User: How does this nanobody sit on its target, a JAB domain-containing protein?

Target: MILRLTNQQLNSLREEARKSHPLEACALLFGKLIDDEALVTKIMIAPNILKSTIQFEIDPQTVFNAFEQADQEGLQFIGLFHSHPAPASPSMIDLQFMRLWGRAIWLILSSINGNIAAFQMVKGEFHEITLKVE

Starting design: QVQLVESGGGSVQAGGSLRLSCAASGSDSSVLITGWYRQAPGKQRELVAAITPTGSTVYADFVKGRFTISRDNAKNTVYLQMNSLKPEDTAVYYCKAEVISVTGNIEEASYWGQGTQVTVSS

Computed backbone of the complex, before any changes:
């Protein structure tokens, strides 16, 4: 599995993380899955309803509305983005949430060093995946 | 492919209760969001309630605490408990599932059940 972003999309996520630091920024990722590559074509910034540096929760109305809109546009759900003031890897709390979202891709940005990485939970096992920015 | 089978509809008197079930099956897709919708004759289909992967819920304003959506992950089943039913709740109730493909090949982003009739008499 390869996750594809544009430089413009990545810069938008970095800006949102910078504005939110040290709180966690969140977004939903939509687009198309082609030949085991996930192309992000739409990013929906989702307010974190927890004012926290260690966890996030997206407003459930925002989640539902985003999926309804994506259906109308013929887009597929790819995964989630969040930032945190820690290395760009899942925390123990993140792993609990990753299990609930099935095989969704998880894009994680460190708000302290700017590193970004992508992950996926497959058969209960956590894997880092290839991120390509173009 | 995901298949959704609704059950639990029927006729009740006003003030009564019903529990709808939406059982999901399929080998290759993961259900993320399940929603209940309803359509009365001559009206547009409308959201009733939805449940997210974290178990958080969304309700339409007309529900006003009368209905409760819940999920049993072991059974891949989502329930709608409907209490204090009113004649205006009479409709066909549908479940809808938003999915993510486990194979990397996405056929559909969402699936609908066939519907179950709910009739509330005064």
């Amino acid at each position: 599995m390869i996750l594809r972003l544009t430089n413009q999309q990545l810069n938008s996520l970095r800006e949102e993380a910078r504005k939110s630091h040290p709180l966690e920024a969140c977004a939903l990722l939509f687009g198309k899955l082609i030949d085991d590559e996930a192309l992000v074509t739409k990013i929906m910034i989702a307010p974190n309803i927890l004012k926290s540096t260690i966890q996030f929760e997206i407003d459930p109305q925002t989640v539902f509305n985003a999926f309804e809109q994506a259906d109308q546009e013929g887009l597929q759900f790819i995964g989630l983005f969040h930032s945190h003031p820690a290395p760009a890897s899942p925390s123990m709390i993140d792993l609990q949430f990753m299990r609930l979202w099935g095989r969704a891709i998880w894009l994680i940005l460190s708000s302290i060093n700017g590193n970004i990485a992508a992950f996926q939970m497959v058969k209960g096992e956590f894997h880092e995946i290839t991120l390509k920015v173009e | 492919q995901v298949q959704l089978v609704e059950s639990g509809g029927g006729s009740v008197q006003a003030g009564g209760s019903l529990r709808l079930s939406c059982a999901a099956s399929g080998s290759d897709s993961s259900v993320l969001i399940t929603g209940w919708y309803r359509q009365a004759p001559g009206k547009q289909r409308e959201l009733v309630a939805a449940i997210t992967p974290t178990g958080s819920t969304v309700y339409a304003d007309f529900v006003k605490g009368r209905f409760t959506i819940s999920r049993d992950n072991a059974k891949n089943t989502v329930y709608l408990q409907m209490n204090s039913l009113k004649p205006e709740d009479t409709a066909v109730y549908y479940c809808k599932a938003e999915v993510i493909s486990v194979t990397g090949n996405i056929e559909e982003a969402s699936y609908w059940g066939q519907g179950t009739q709910v009739t509330v008499s005064s």

Reply: All structures and binding changes here are computed predictions, unconfirmed by measurement. Numbering is sequential along each chain.

The binder covers a target helix bearing F64 and F67, using CDR1, CDR2, CDR3 and framework residues Y37 and L47. Its K96 forms salt bridges with that helix's E68 and D71. Its loops also reach target F77 and the stretch from L100 to A104. This is our working design until a mutant improves on it.

User: Binder L32 touches target F67, F77 and W101, and binder P53 touches target L100 and W101. Do L32Y and P53L weaken binding?

Reply: Yes, it is predicted to be far weaker. No reliable pose emerges, so crowding by the larger side chains is only a guess.

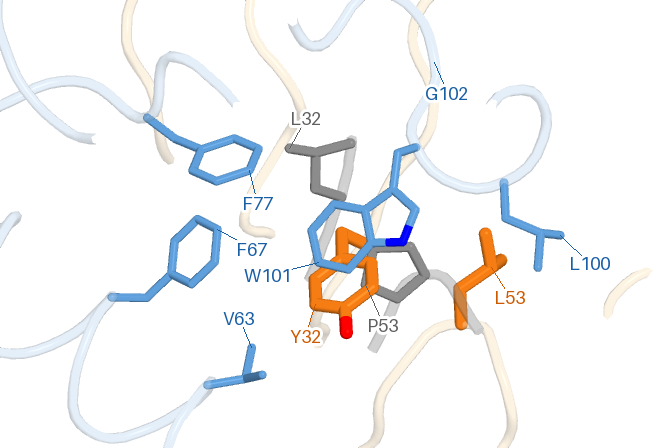
L32Y and P53L, with old side chains gray and new ones orange, near target F67, F77, L100 and W101 in blue. Here and below, any dashes link polar atoms that lie close in one sampled model; the text goes by what most predictions agree on, which may be fewer bonds.

User: V58 rests on target P60 and Q61, and I106 on target Q76. Does V58N with I106E keep, gain or lose binding?

Reply: It likely loses a great deal. N58 moves to target F64, and E106 only grazes Q76. The framework loses its F64 packing and its salt bridge to target E68. Polar replacements may unsettle this hydrophobic seat, though either mutation could be responsible.

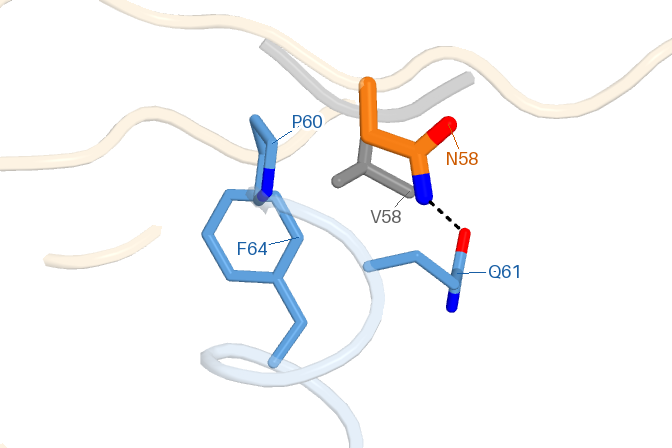
V58N beside target P60, Q61 and F64.

User: L32 sits among the target's aromatic rings, while V102 packs against target R103 and makes a backbone hydrogen bond to it. Rate L32I with V102Q.

Reply: Neutral, most likely, so neither is kept. The similarly sized I32 reaches the same three rings, and Q102 still touches R103 without the bond.

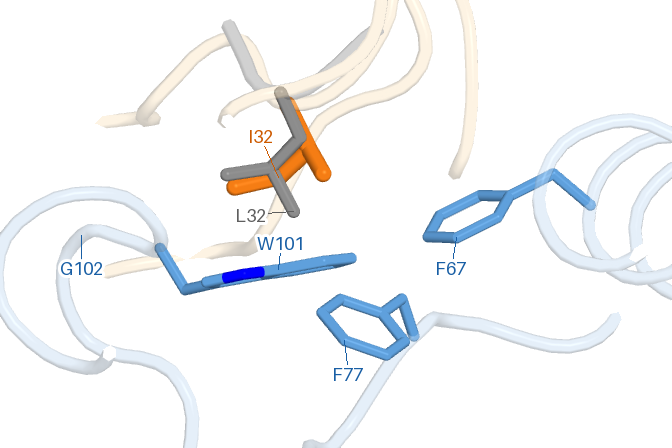
L32I among target F67, F77 and W101.

User: E98 touches target F67, close to the acidic E68 and D71. Does E98I, with V102T at the R103 contact, weaken binding?

Reply: Yes, weaker binding is predicted. I98 removes the like charge and touches target F64 and F67, but the pose shifts. T102 disengages, and binder L32 and I33 both leave F67, which may outweigh any electrostatic relief.

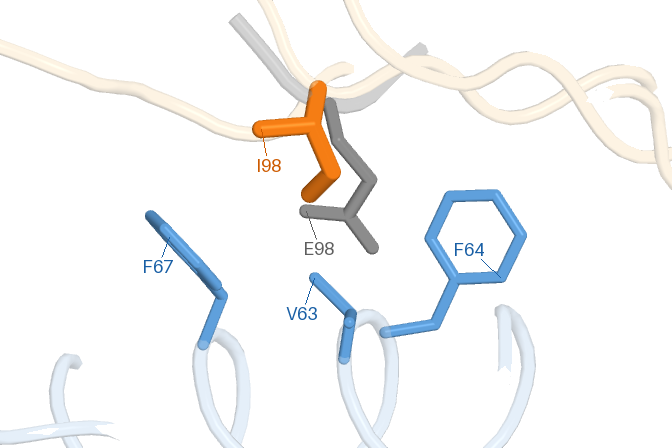
E98I near target V63, F64 and F67, with the old binder overlaid on the new pose.

User: E108 has no stable target contact. Does E108Y, with E98N beside the target's acids, keep, gain or lose binding?

Reply: It likely gains, and this becomes the working design. Y108 lies against target F67, Q76 and F77, and both new residues hydrogen-bond to target D71. The pose shifts, and binder S101 and G104 form backbone hydrogen bonds with target R103. Added aromatic packing and less negative charge plausibly both help.

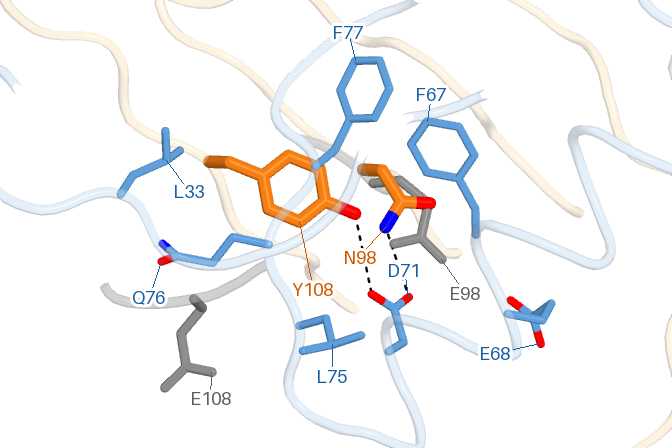
E98N and E108Y near target F67, D71, Q76 and F77.

User: T52 touches target P60 and V63, and V58 touches target P60 and Q61. Rate T52S with V58G.

Reply: Very harmful, most likely, with no dependable pose. Both mutations remove carbon atoms that cover the start of the target helix, which may leave CDR2 poorly supported.

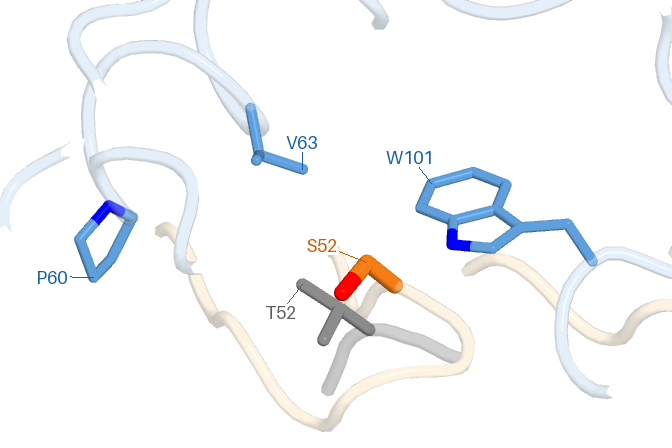
T52S near target P60, V63 and W101.

User: P53 contacts target L100 and W101, while S56 touches target P60 and hydrogen-bonds to E57. Do P53N and S56G weaken binding?

Reply: No, it is predicted to be stronger, and both join the working design. N53 keeps the W101 contact and hydrogen-bonds to the L100 backbone, while G56 only brushes P60. Binder I33 and V58 gain packing against target F64. Asparagine supplies a donor that proline lacks, a plausible but unisolated cause.

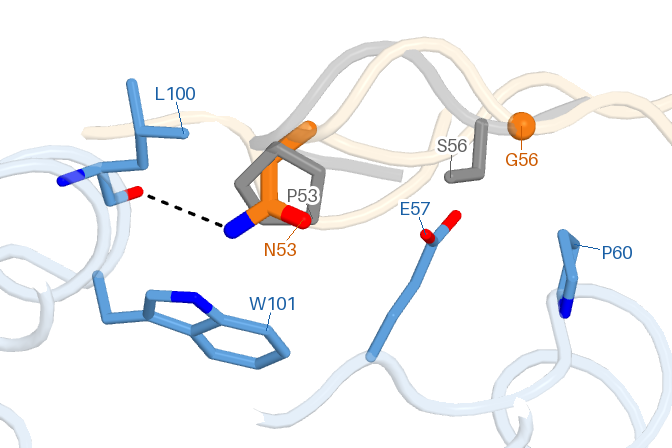
P53N and S56G near target E57, P60, L100 and W101.

User: T54 grazes target L100, and Y108 contacts target F67, D71, Q76 and F77. Does T54S with Y108I keep, gain or lose binding?

Reply: It likely loses. S54 remains peripheral, while I108 retains only F77. Isoleucine probably cannot span the surface that the tyrosine ring covers.

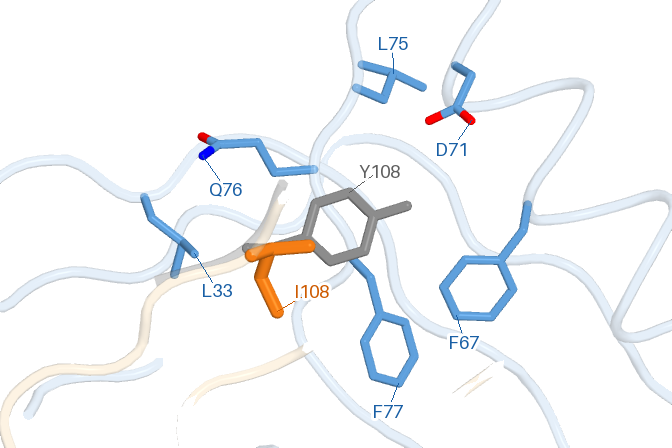
Y108I near target F67, D71, Q76 and F77.

User: I33 lies on target V63, F64 and F67, and N98 touches target F67 and bonds to D71. Rate I33L with N98E.

Reply: Neutral, most likely, so the working design stands. Binder L33 keeps both phenylalanines. E98 brings back a like charge near target E68, and both hydrogen bonds to D71 from positions 98 and 108 go. This suggests the earlier gain owes more to Y108's packing than to those bonds.

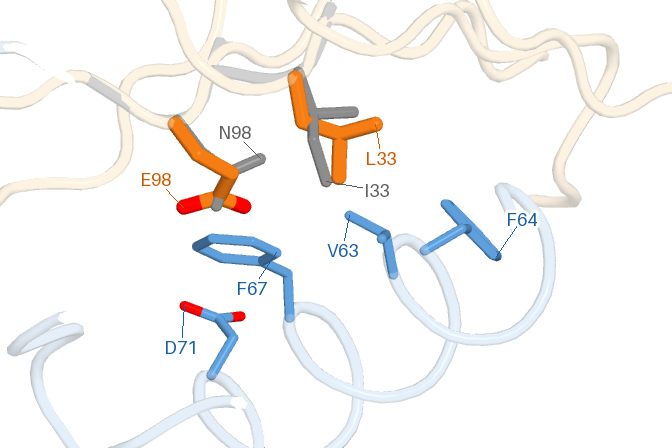
I33L and N98E near target V63, F64, F67 and D71.

User: N105 only skims target D35, as S110 does target D71. Do N105S and S110T weaken binding?

Reply: No, predicted binding is equivalent, and neither is kept. S105 has no lasting contact and T110 stays marginal, so these positions probably contribute little.

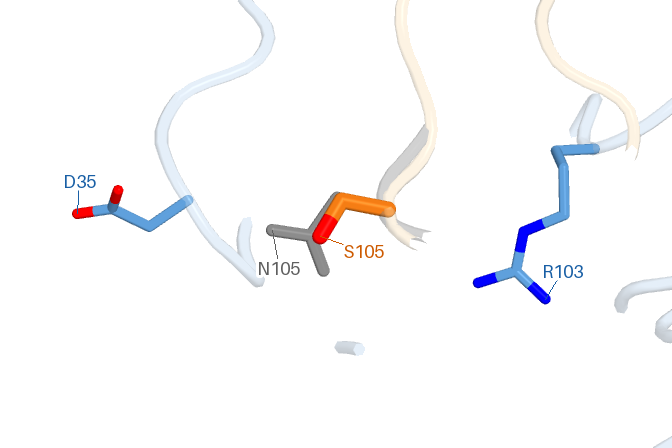
N105S near target D35 and R103.

User: N53 bonds to the target's L100 backbone and touches W101, while G104's backbone bonds to target R103. Does N53R with G104A keep, gain or lose binding?

Reply: It likely loses. Both bonds survive, but R53 packs against L100 instead of W101. Losing the tryptophan contact may matter, or alanine may strain a loop suited to glycine.

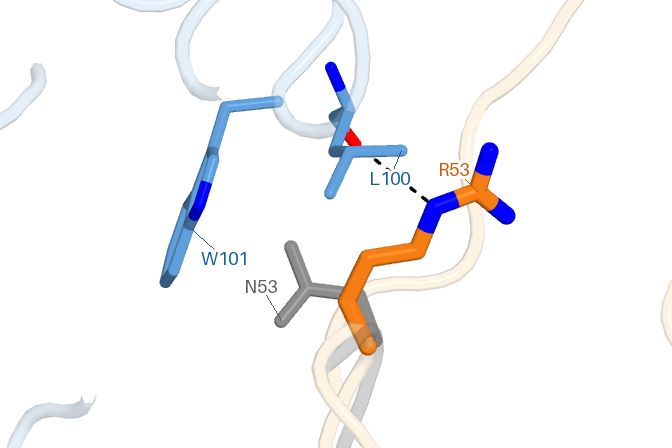
N53R beside target L100 and W101.

User: L32 and Y108 share target F67 and F77, and Y108 also bonds to target D71. Rate L32I with Y108W.

Reply: Harmful, most likely. W108 keeps the packing but not the bond, I32 loses F77, and binder N98 loses F67. Earlier mutants tolerate both L32I and loss of that bond, so the bulkier ring may be disturbing its neighbours.

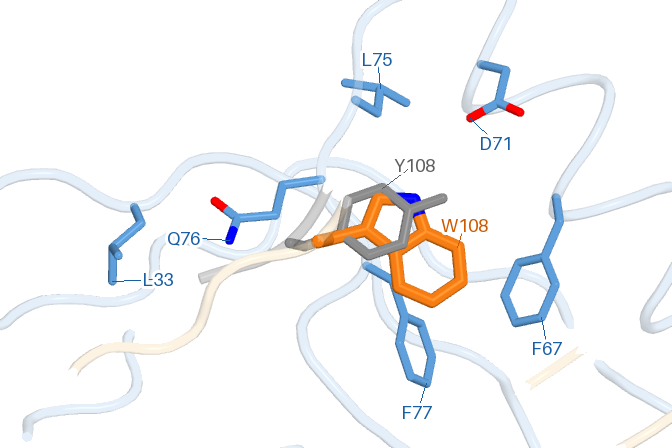
Y108W near target F67, D71, Q76 and F77.

User: G56 brushes target P60, and I100 packs against target F77 and A104. Do G56Q and I100V weaken binding?

Reply: No, it is modelled as equivalent, and the working design stays. Q56 hydrogen-bonds to target E57 and the I58 backbone, while the shorter V100 loses F77 and only skims the target's loop. A gain and a loss may cancel.

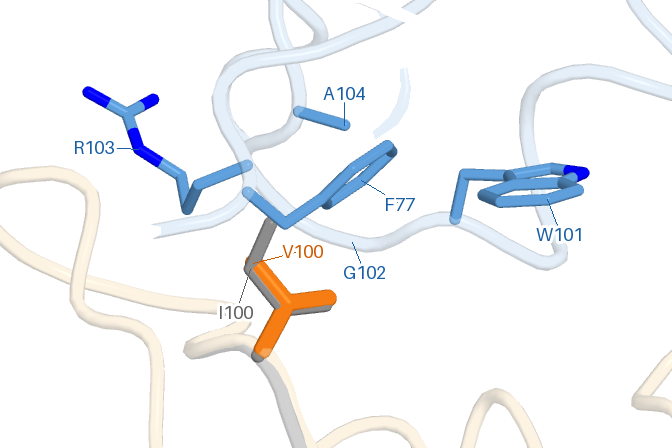
I100V near target F77, W101, R103 and A104.

User: V102 now just grazes target G102 and R103. Does V102Q, with G56A beside target P60, keep, gain or lose binding?

Reply: It likely keeps it, and neither is adopted. A56 packs against P60 as binder T52 lets go of it, and Q102 remains at the fringe. Both positions seem permissive.

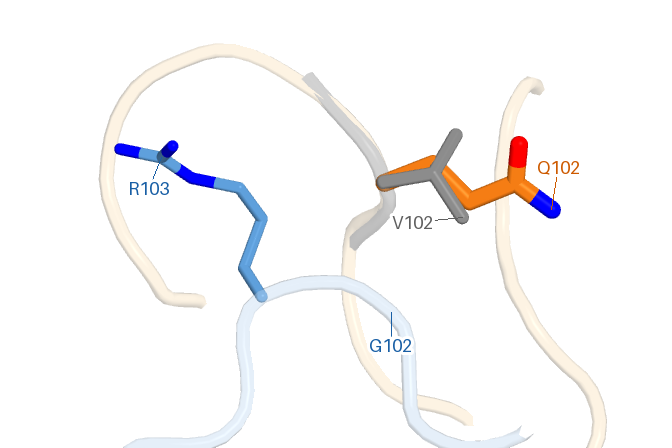
V102Q beside target G102 and R103.

User: I100 meets target F77 and A104, and S101 pairs backbone to backbone with target R103. Rate I100F with S101K.

Reply: Harmful, most likely. F100 keeps both contacts, but K101 loses the pairing, and hydrogen bonds to target L100 and D71 also go. Either larger side chain could be pushing CDR3 out of register.

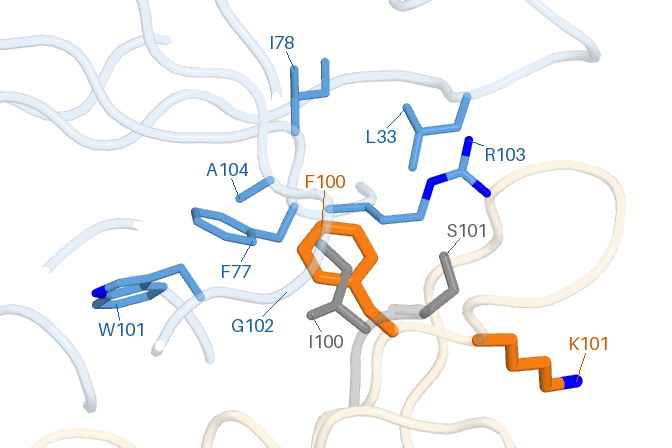
I100F and S101K near target F77, R103 and A104.

User: S30 bonds to the target's L100 backbone, and L32 nestles among target F67, F77 and W101. Do S30W and L32F weaken binding?

Reply: Yes, it is expected to be far weaker. W30 spreads over target R99 through G102, and F32 keeps all three rings. However, binder I100 loses its packing and S101 its backbone pairing, so extra bulk in CDR1 appears to displace CDR3.

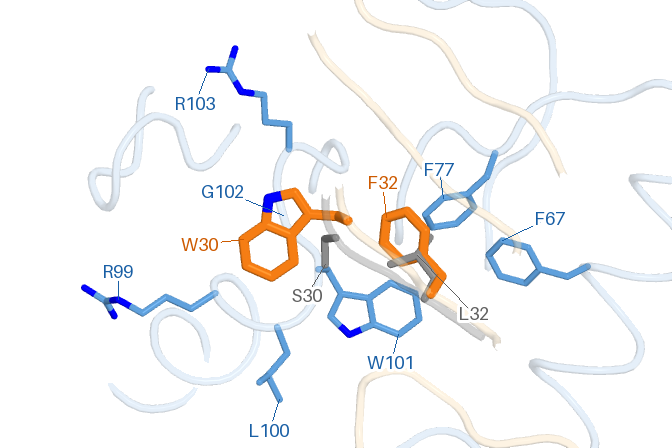
S30W and L32F near target F67, F77, L100 and W101.

User: L32 and I100 both lean on target F77. Does L32G with I100Q keep, gain or lose binding?

Reply: It likely loses heavily. G32 makes no stable contact, and Q100 only grazes target W101 through R103. Together they probably strip the hydrophobic cover from the target's aromatic patch.

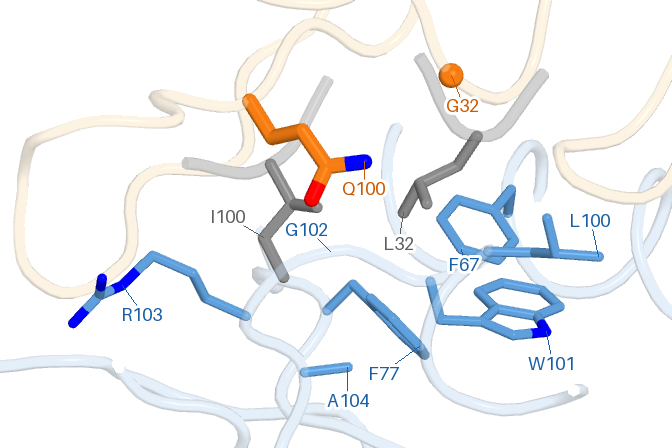
L32G and I100Q near target F67, F77, W101 and A104.

User: Which design comes out best, and what does this target want?

Reply: The best carries P53N, S56G, E98N and E108Y, and is predicted to bind far better than the start, with a confidently modelled interface.

Final design: QVQLVESGGGSVQAGGSLRLSCAASGSDSSVLITGWYRQAPGKQRELVAAITNTGGTVYADFVKGRFTISRDNAKNTVYLQMNSLKPEDTAVYYCKANVISVTGNIEYASYWGQGTQVTVSS

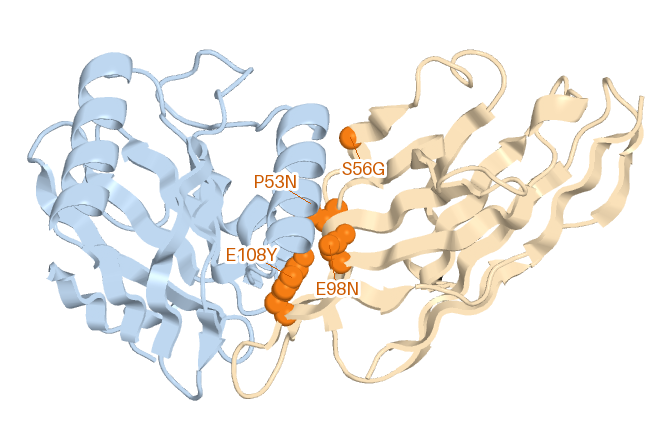
The whole final complex, with the target pale blue, the binder pale orange and side chains that differ from the start as orange spheres.

Because the mutations come in pairs, preferences at single positions are inferences. The predictions favor closely fitted hydrophobic cover over target F64, F67, F77 and W101. On the binder, that means medium aliphatic side chains at 32, 33 and 100 and tyrosine at 108, with Y37, L47, T52 and V58 retained along the target helix.

Around that core, they favor a compact hydrogen-bond donor at binder 53 for the target's L100 backbone, binder K96 facing target E68 and D71, and a CDR3 backbone able to pair with target R103. Binder 56, 102, 105 and 110 appear more tolerant, and 98 accepts asparagine or glutamate.

They disfavor aromatic bulk around binder 30 and 32, glycine at 32, isoleucine or tryptophan at 108, and shrinking or polarizing 58. Extra contacts are not expected to pay when they dislodge the packing next door.